# Mutating a minibinder against Prochlorococcus UmuD

The target was a putative SOS mutagenesis protein, UmuD, from the cyanobacterium Prochlorococcus. The sequence used may cover just one domain.

Target sequence: MKIPLLSDSVSAGFPSPADDYAEENIDLNEHLISNPFSTFFLRVKGDSMINSGIKDKDLIIVDKSLTAKPGNIIIAMIDGEFTIKRLSIKNNELYLKAENHKYPDFSFRNHIDIQIWGVVIYSIHSYL

Starting minibinder, 75 residues: DDVLSLIFNPEFFESELFKGIKAINIEYDANSKEARKKFVEVLSLLIDGDYEKLKELLEELEKMPSFKIEFKKKQ

Folding the sequences together gives this model.
Amino acid sequence: MKIPLLSDSVSAGFPSPADDYAEENIDLNEHLISNPFSTFFLRVKGDSMINSGIKDKDLIIVDKSLTAKPGNIIIAMIDGEFTIKRLSIKNNELYLKAENHKYPDFSFRNHIDIQIWGVVIYSIHSYL
Amino acid sequence: DDVLSLIFNPEFFESELFKGIKAINIEYDANSKEARKKFVEVLSLLIDGDYEKLKELLEELEKMPSFKIEFKKKQ
């Protein structure tokens, strides 16, 4: 389903007063998602990632085909439970960081069974 | 920090297993340890691409009161 996206590029050089507050019609799935075969939507519970802008009950878009890199927000399995963390580096060591100081970070050196399942590419928050 | 639901579009699986289904929405009781374990199985099978086992598991979970599963058909 395509929905209009108004362009900033129409502000300076009006052509004749046709419909040139131009609408580019976009399908949001096509616009945001590069790998639809590997992409899923998850609804978040909790506020452990609030400092990254992911709020309770947000919808997040996850791509399981991406290789996680430092700085990425990821879905991980930790001791049989899945969670959302930022993959981070400190002192040349990888760790999983909560983006809320009330919550613990996880170090790989503690022999915790940790699996990275996908990379969060977008979050969507509803104001209604 | 639990996930409350999963939505995925099986039309991208290139499989007859979910023919005519545009989207699958899965909600579960995150306070139930059994439901959380089953939801981890759902995610694992989806990520591994084992769609035959995924379909079987979804049919089992549809019968459980701790799960609400919606199959949105193409129309």

The site combined a target strand, running from T39 to K45, with a hydrophobic patch that included F40, L42, M77, F82 and W117. The binder's first strand paired with the target strand through backbone hydrogen bonds, its first helix covered the patch, and a loop reached the target's P36 and F37.

All structures and binding outcomes here were computed by a model, not measured. A script made each candidate from the parent sequence, the best design so far, which was replaced only when a candidate scored above it. Mutations always refer to the binder.

## 1. V3Y + L4F + F12K

In the binder's strand, V3 rested against the target's L42 and F82, while L4 lay along R43 and K45 and made a backbone hydrogen bond with R43. In the loop, F12 touched the target's P36 and F37. The candidate scored below the parent sequence. The model could not place it reliably, and any of the three mutations could have been responsible.

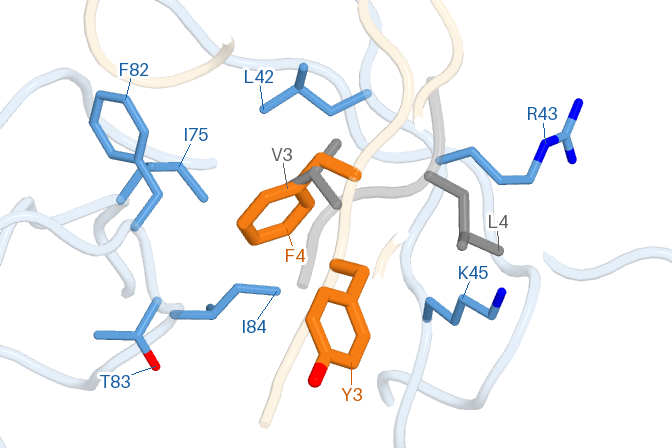
L4F and V3Y near the target's L42, R43, K45 and F82, with old side chains in gray, new ones in orange and target residues in blue. These views use one predicted model apiece and draw its polar contacts as dashes; some don't hold up in repeat predictions, and the text doesn't count them.

## 2. D1R + F12Y

The binder's D1 only grazed the target's K45 and F82, and F12 leaned on P36 and F37. Predicted affinity was about the same, so the parent sequence stayed. Both new residues kept the old contacts, suggesting room for a charge reversal at the tip and a hydroxyl in the loop.

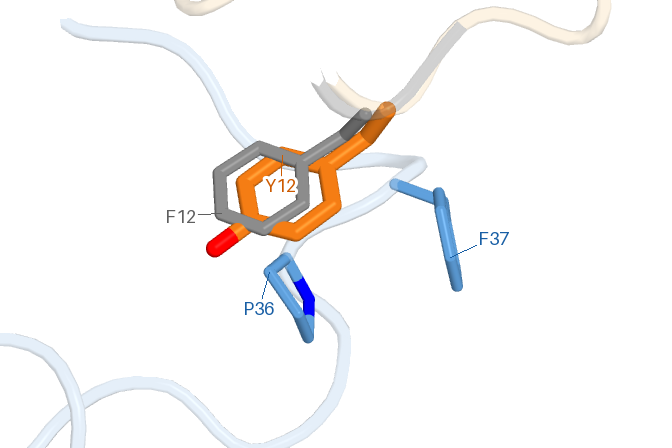
F12Y beside the target's P36 and F37.

## 3. V3H + L6N + I7V

All three positions lay in the binder's strand: V3 against the target's L42 and F82, L6 against F40 and L42, and I7 paired with F41. This candidate was predicted to bind more weakly, and its placement was uncertain. Histidine and asparagine may have been too polar for their hydrophobic neighbors, though the shorter valine could also have contributed.

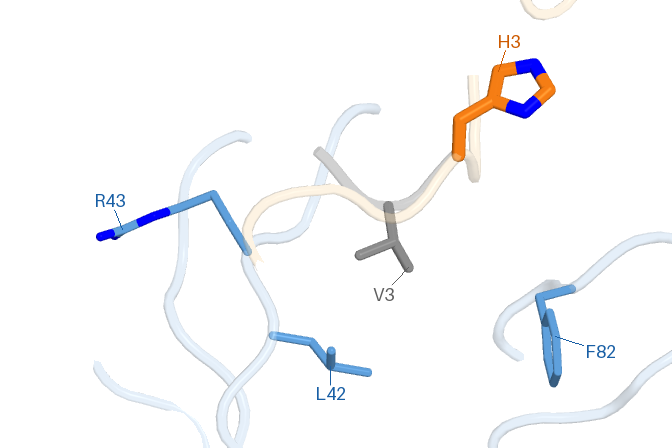
V3H with the target's L42, R43 and F82.

## 4. L6N + S15G

The binder's L6 covered the target's F40 and L42, whereas S15, in the loop, had no lasting target contact. Predicted affinity decreased, and no dependable complex emerged. An amide is a poor substitute for leucine on a greasy surface, but glycine might also have loosened the loop.

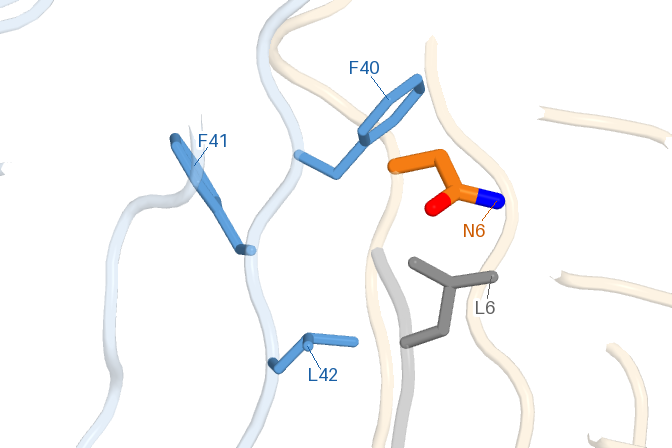
L6N, overlaid on the parent's pose, near the target's F40, F41 and L42.

## 5. V3Y

This time the binder's V3, nestled against the target's L42 and F82, changed alone. The candidate scored below the parent sequence and had no clear binding position. Tyrosine may not have fitted the valine's space, and this mutation alone could account for candidate 1.

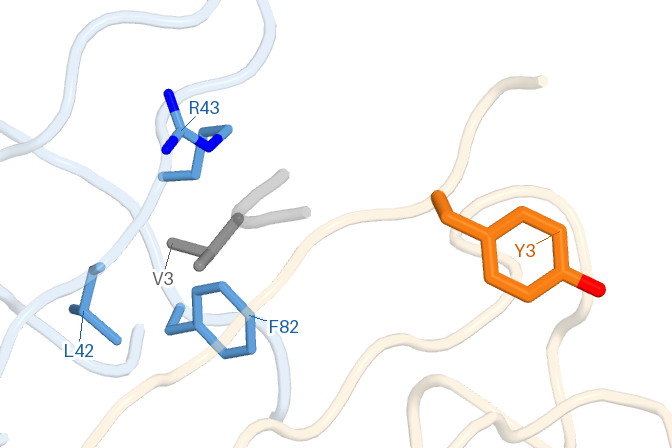
V3Y, overlaid on the parent's pose, near the target's L42, R43 and F82.

## 6. V3K + F12K + F39R

Three hydrophobic binder residues became positively charged. V3 had touched the target's L42 and F82, F12 its P36 and F37, and the helix residue F39 its F82. Predicted affinity was lower, with no trustworthy pose. Burying charges around F82 would probably be costly, but the individual effects could not be separated.

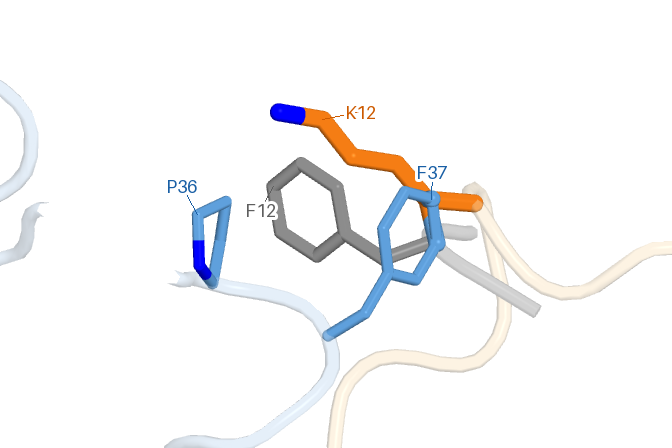
F12K next to the target's P36 and F37.

## 7. V3A + L6M + R36Y

The binder's V3 and L6 flanked the target's L42, also touching F82 and F40 respectively. R36, in the helix, made no consistent contact. The candidate was predicted to bind more weakly and could not be docked with confidence. Alanine may have left a gap, although the other mutations were not ruled out.

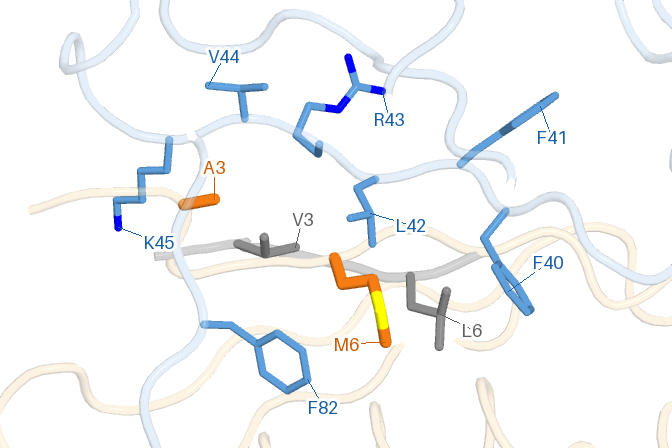
V3A and L6M along the target's F40 to K45, with F82 nearby.

## 8. F39Y

F39, in the binder's helix, sat against the target's F82. Adding a hydroxyl to its ring decreased predicted affinity and left the pose in doubt. This spot likely had little tolerance for a polar group, whether at the interface or within the binder's own fold.

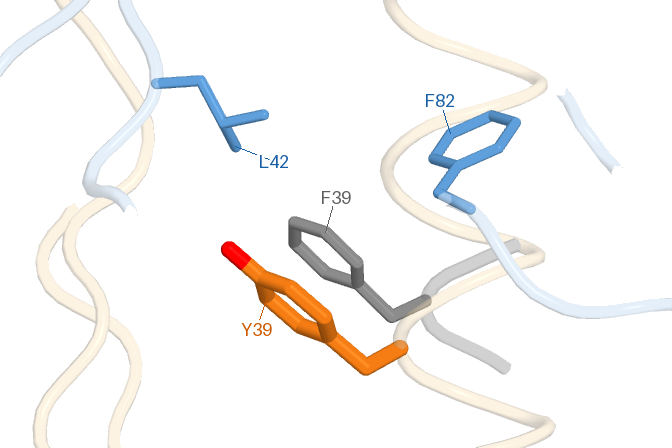
F39Y near the target's L42 and F82.

## 9. D1Q + S5M

The binder's D1 brushed the target's K45 and F82, and S5 shared a backbone hydrogen bond with R43. The pair scored below the parent sequence, without a reliable pose. Methionine can make the same backbone bond as serine, so the contacts did not explain the result.

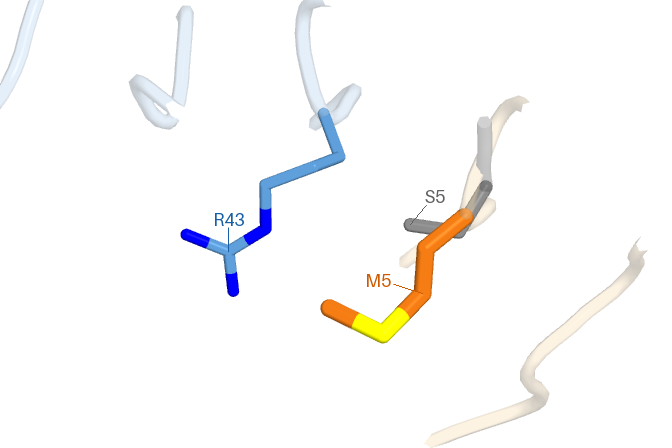
S5M beside the target's R43.

## 10. S5D + F8E + V40H

In the binder's strand, S5 paired with the target's R43 and F8 skimmed F40. In the helix, V40 pressed on the target's M77 and F82. Predicted affinity was lower, and the model settled on no convincing arrangement. Histidine may have crowded the hydrophobic patch, or the acidic residues may have weakened the strand.

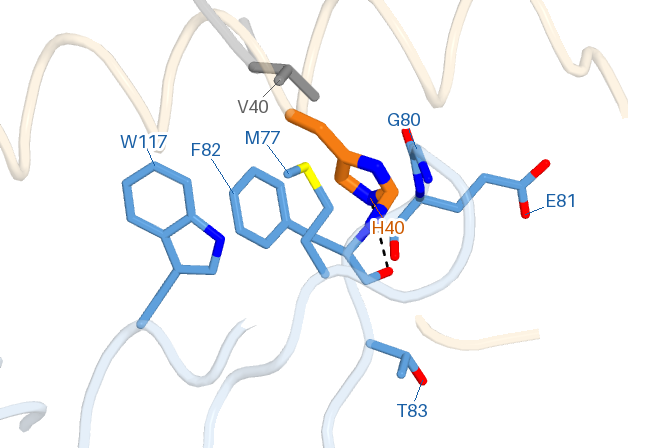
V40H among the target's M77, F82 and W117.

## 11. V3I + L6N + F12L

The binder's V3 met the target's L42 and F82, L6 met F40 and L42, and F12 met P36 and F37. The candidate was predicted to bind more weakly, again with an uncertain pose. As the least conservative mutation, and one shared with candidates 3 and 4, L6N was the likeliest suspect, though it was never tested alone.

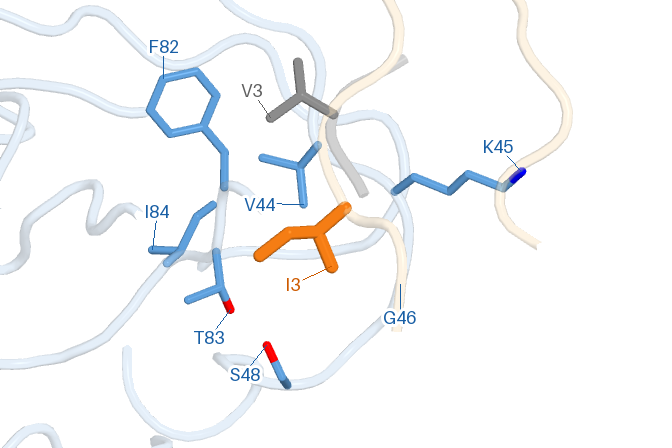
V3I near the target's V44, K45, F82 and I84.

## 12. L4F + N9I + F13P

The binder's L4 lay along the target's R43 and K45, N9 had no stable contact, and F13 just reached F37. Predicted affinity increased, and this candidate became the parent sequence.

F4 sat among the target's L42, V44, F82, T83 and I84, while I9 packed against F41 and P13 against F37. The binder's V3 left L42 and took over D2's backbone bond to K45, and D2 moved to the loop at G46 and D47. The strand appeared to have slid by one residue, turning position 4 toward a hydrophobic pocket suited to a ring. No single mutation could be credited.

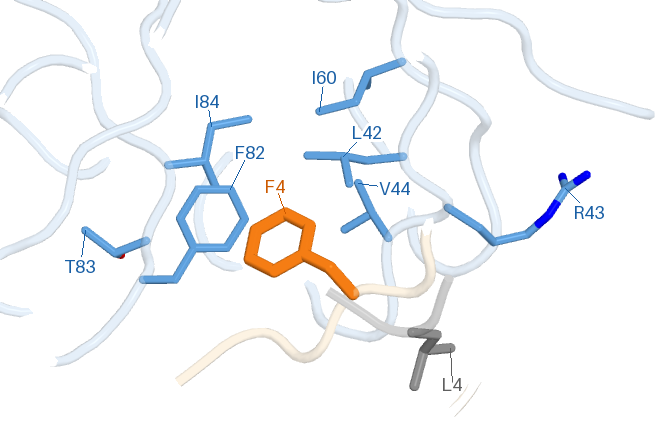
L4F with the target's L42, V44, F82, T83 and I84.

## 13. V3Y

In the new parent sequence, the binder's V3 made a backbone hydrogen bond with the target's K45. With tyrosine there, the candidate scored below the parent. Y3 kept that bond and added packing against K45, and the binder's E11 settled against F37. However, D2 lost its hydrogen bonds to the backbone of the target's D47 and S48, which may have outweighed the gains.

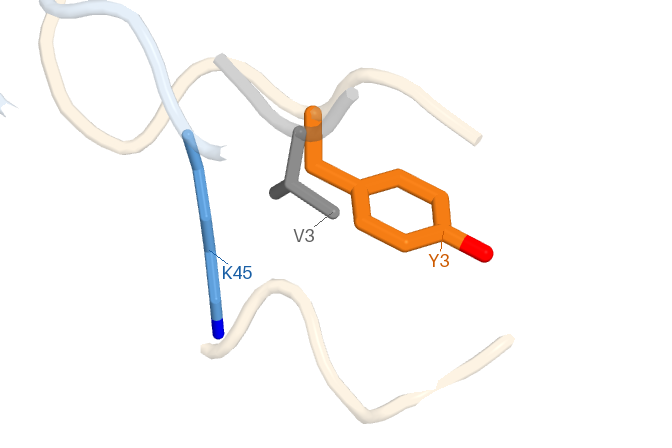
V3Y alongside the target's K45.

## 14. L46Q

L46, in the binder's helix, rested on the target's F40. With glutamine in its place, predicted affinity was far lower and no credible pose remained. The two side chains are similar in size, so the loss of hydrophobic character was the likely cause.

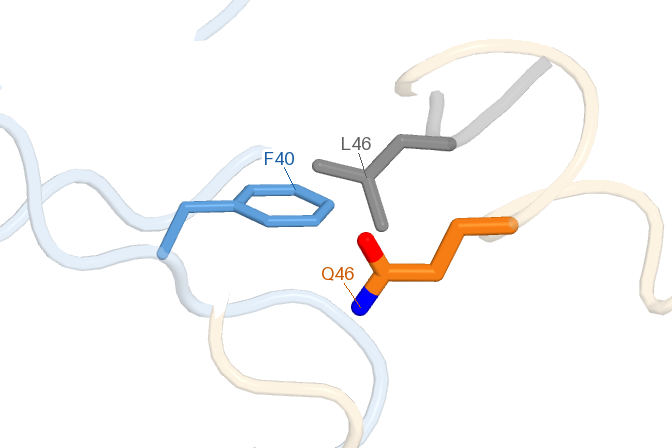
L46Q next to the target's F40.

## 15. E11L + L43M

The binder's loop residue E11 lightly touched the target's F37, and L43, in the helix, lay against F82 and W117. The candidate was predicted to bind more tightly and became the parent sequence.

L11 had no regular target contact, whereas M43 spanned the target's F40, L42, F82 and W117. The strand also adjusted: F4 reached the target's I75, L6 left F40 and L42 to pair with R43, and I7 lost its backbone bond to F41. Flexible methionine may have filled the patch better, but an indirect contribution from L11 remained possible.

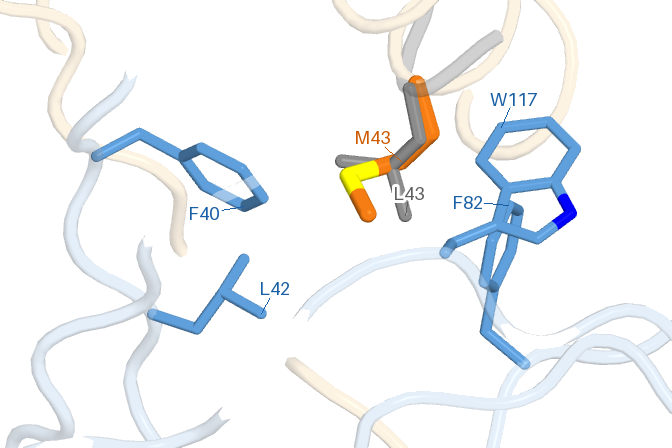
L43M among the target's F40, L42, F82 and W117.

## 16. V3M + V40E

The binder's V3 paired with and packed against the target's K45, while V40 contacted F82. Predicted affinity decreased sharply, and the model could no longer position the binder reliably. A carboxylate against an aromatic ring was a plausible cause, as was losing a strand-favoring valine.

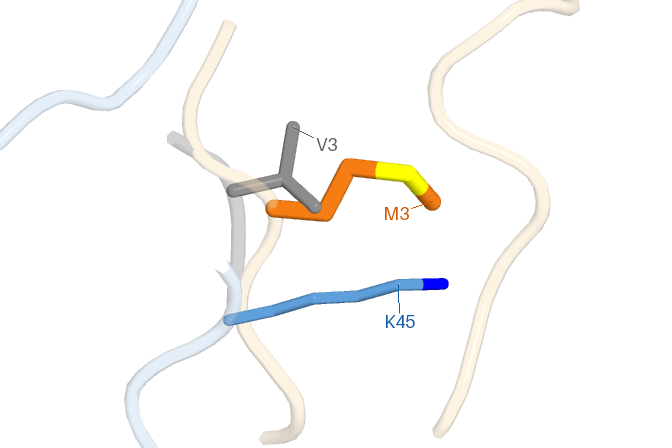
V3M beside the target's K45.

## 17. F12K

The binder's F12 now touched the target's F37, without its original P36 contact. With lysine there, predicted affinity was far higher, and the mutation was kept.

K12 still lay against F37, presumably through its hydrocarbon stem. The binder's I7 gained the target's W117, P10 moved from F41 to F37 and T39, and I47 stopped packing against K64. The benefit may have come from letting the strand reseat, though the contacts did not fully explain its size. F12K had also appeared in candidates 1 and 6, but with other mutations and on a different parent.

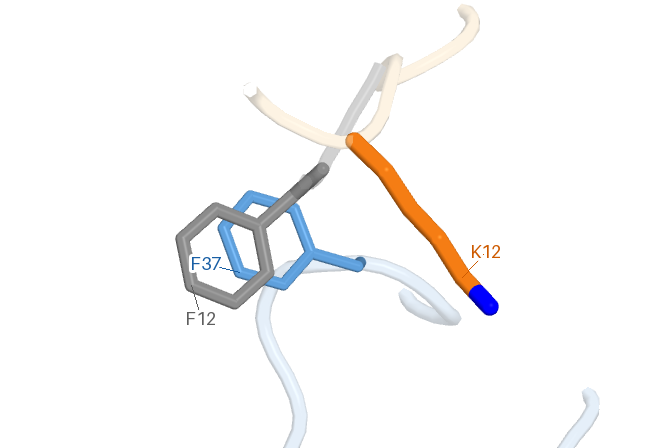
F12K near the target's F37, with the old binder overlaid on the new pose.

## The final design

Candidate 17 was the best overall, carrying L4F + N9I + E11L + F12K + F13P + L43M. It was predicted to bind far more tightly than the starting design, with a confidently modelled interface.

Final sequence: DDVFSLIFIPLKPESELFKGIKAINIEYDANSKEARKKFVEVMSLLIDGDYEKLKELLEELEKMPSFKIEFKKKQ

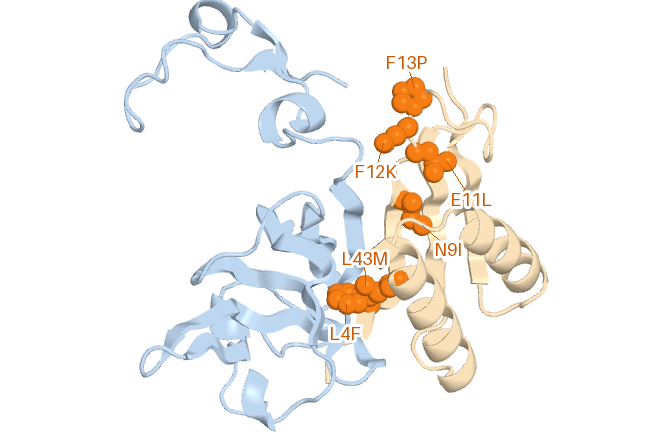
The whole final complex, with the target in pale blue, the binder in pale orange and side chains that differ from the start as orange spheres.

## What this target wants from a binder

The predictions favored a binder strand paired with the target's F41, R43 and K45, finally through the backbones of F8, S5, L6 and V3. Hydrophobic side chains anchored it: F4 filled the pocket of the target's L42, V44, I75, F82 and I84, and I7 covered F40, L42 and W117. At the tip, D2 hydrogen-bonded to the target's D47 and S48.

On the helix, the model preferred nonpolar residues, with V40, M43, L46 and I47 covering the target's F40, M77, F82 and W117. The loop needed no aromatic ring against the target's F37, where P10, K12 and P13 made the contact.

The predictions argued against polar side chains on the helix's hydrophobic face, most clearly for L46Q and F39Y. They also favored keeping V3: every candidate that replaced it scored below its parent, although only tyrosine was tested alone. Finally, L4F and F12K each appeared in both losing and winning candidates, so a mutation was best judged together with its companions and its parent sequence.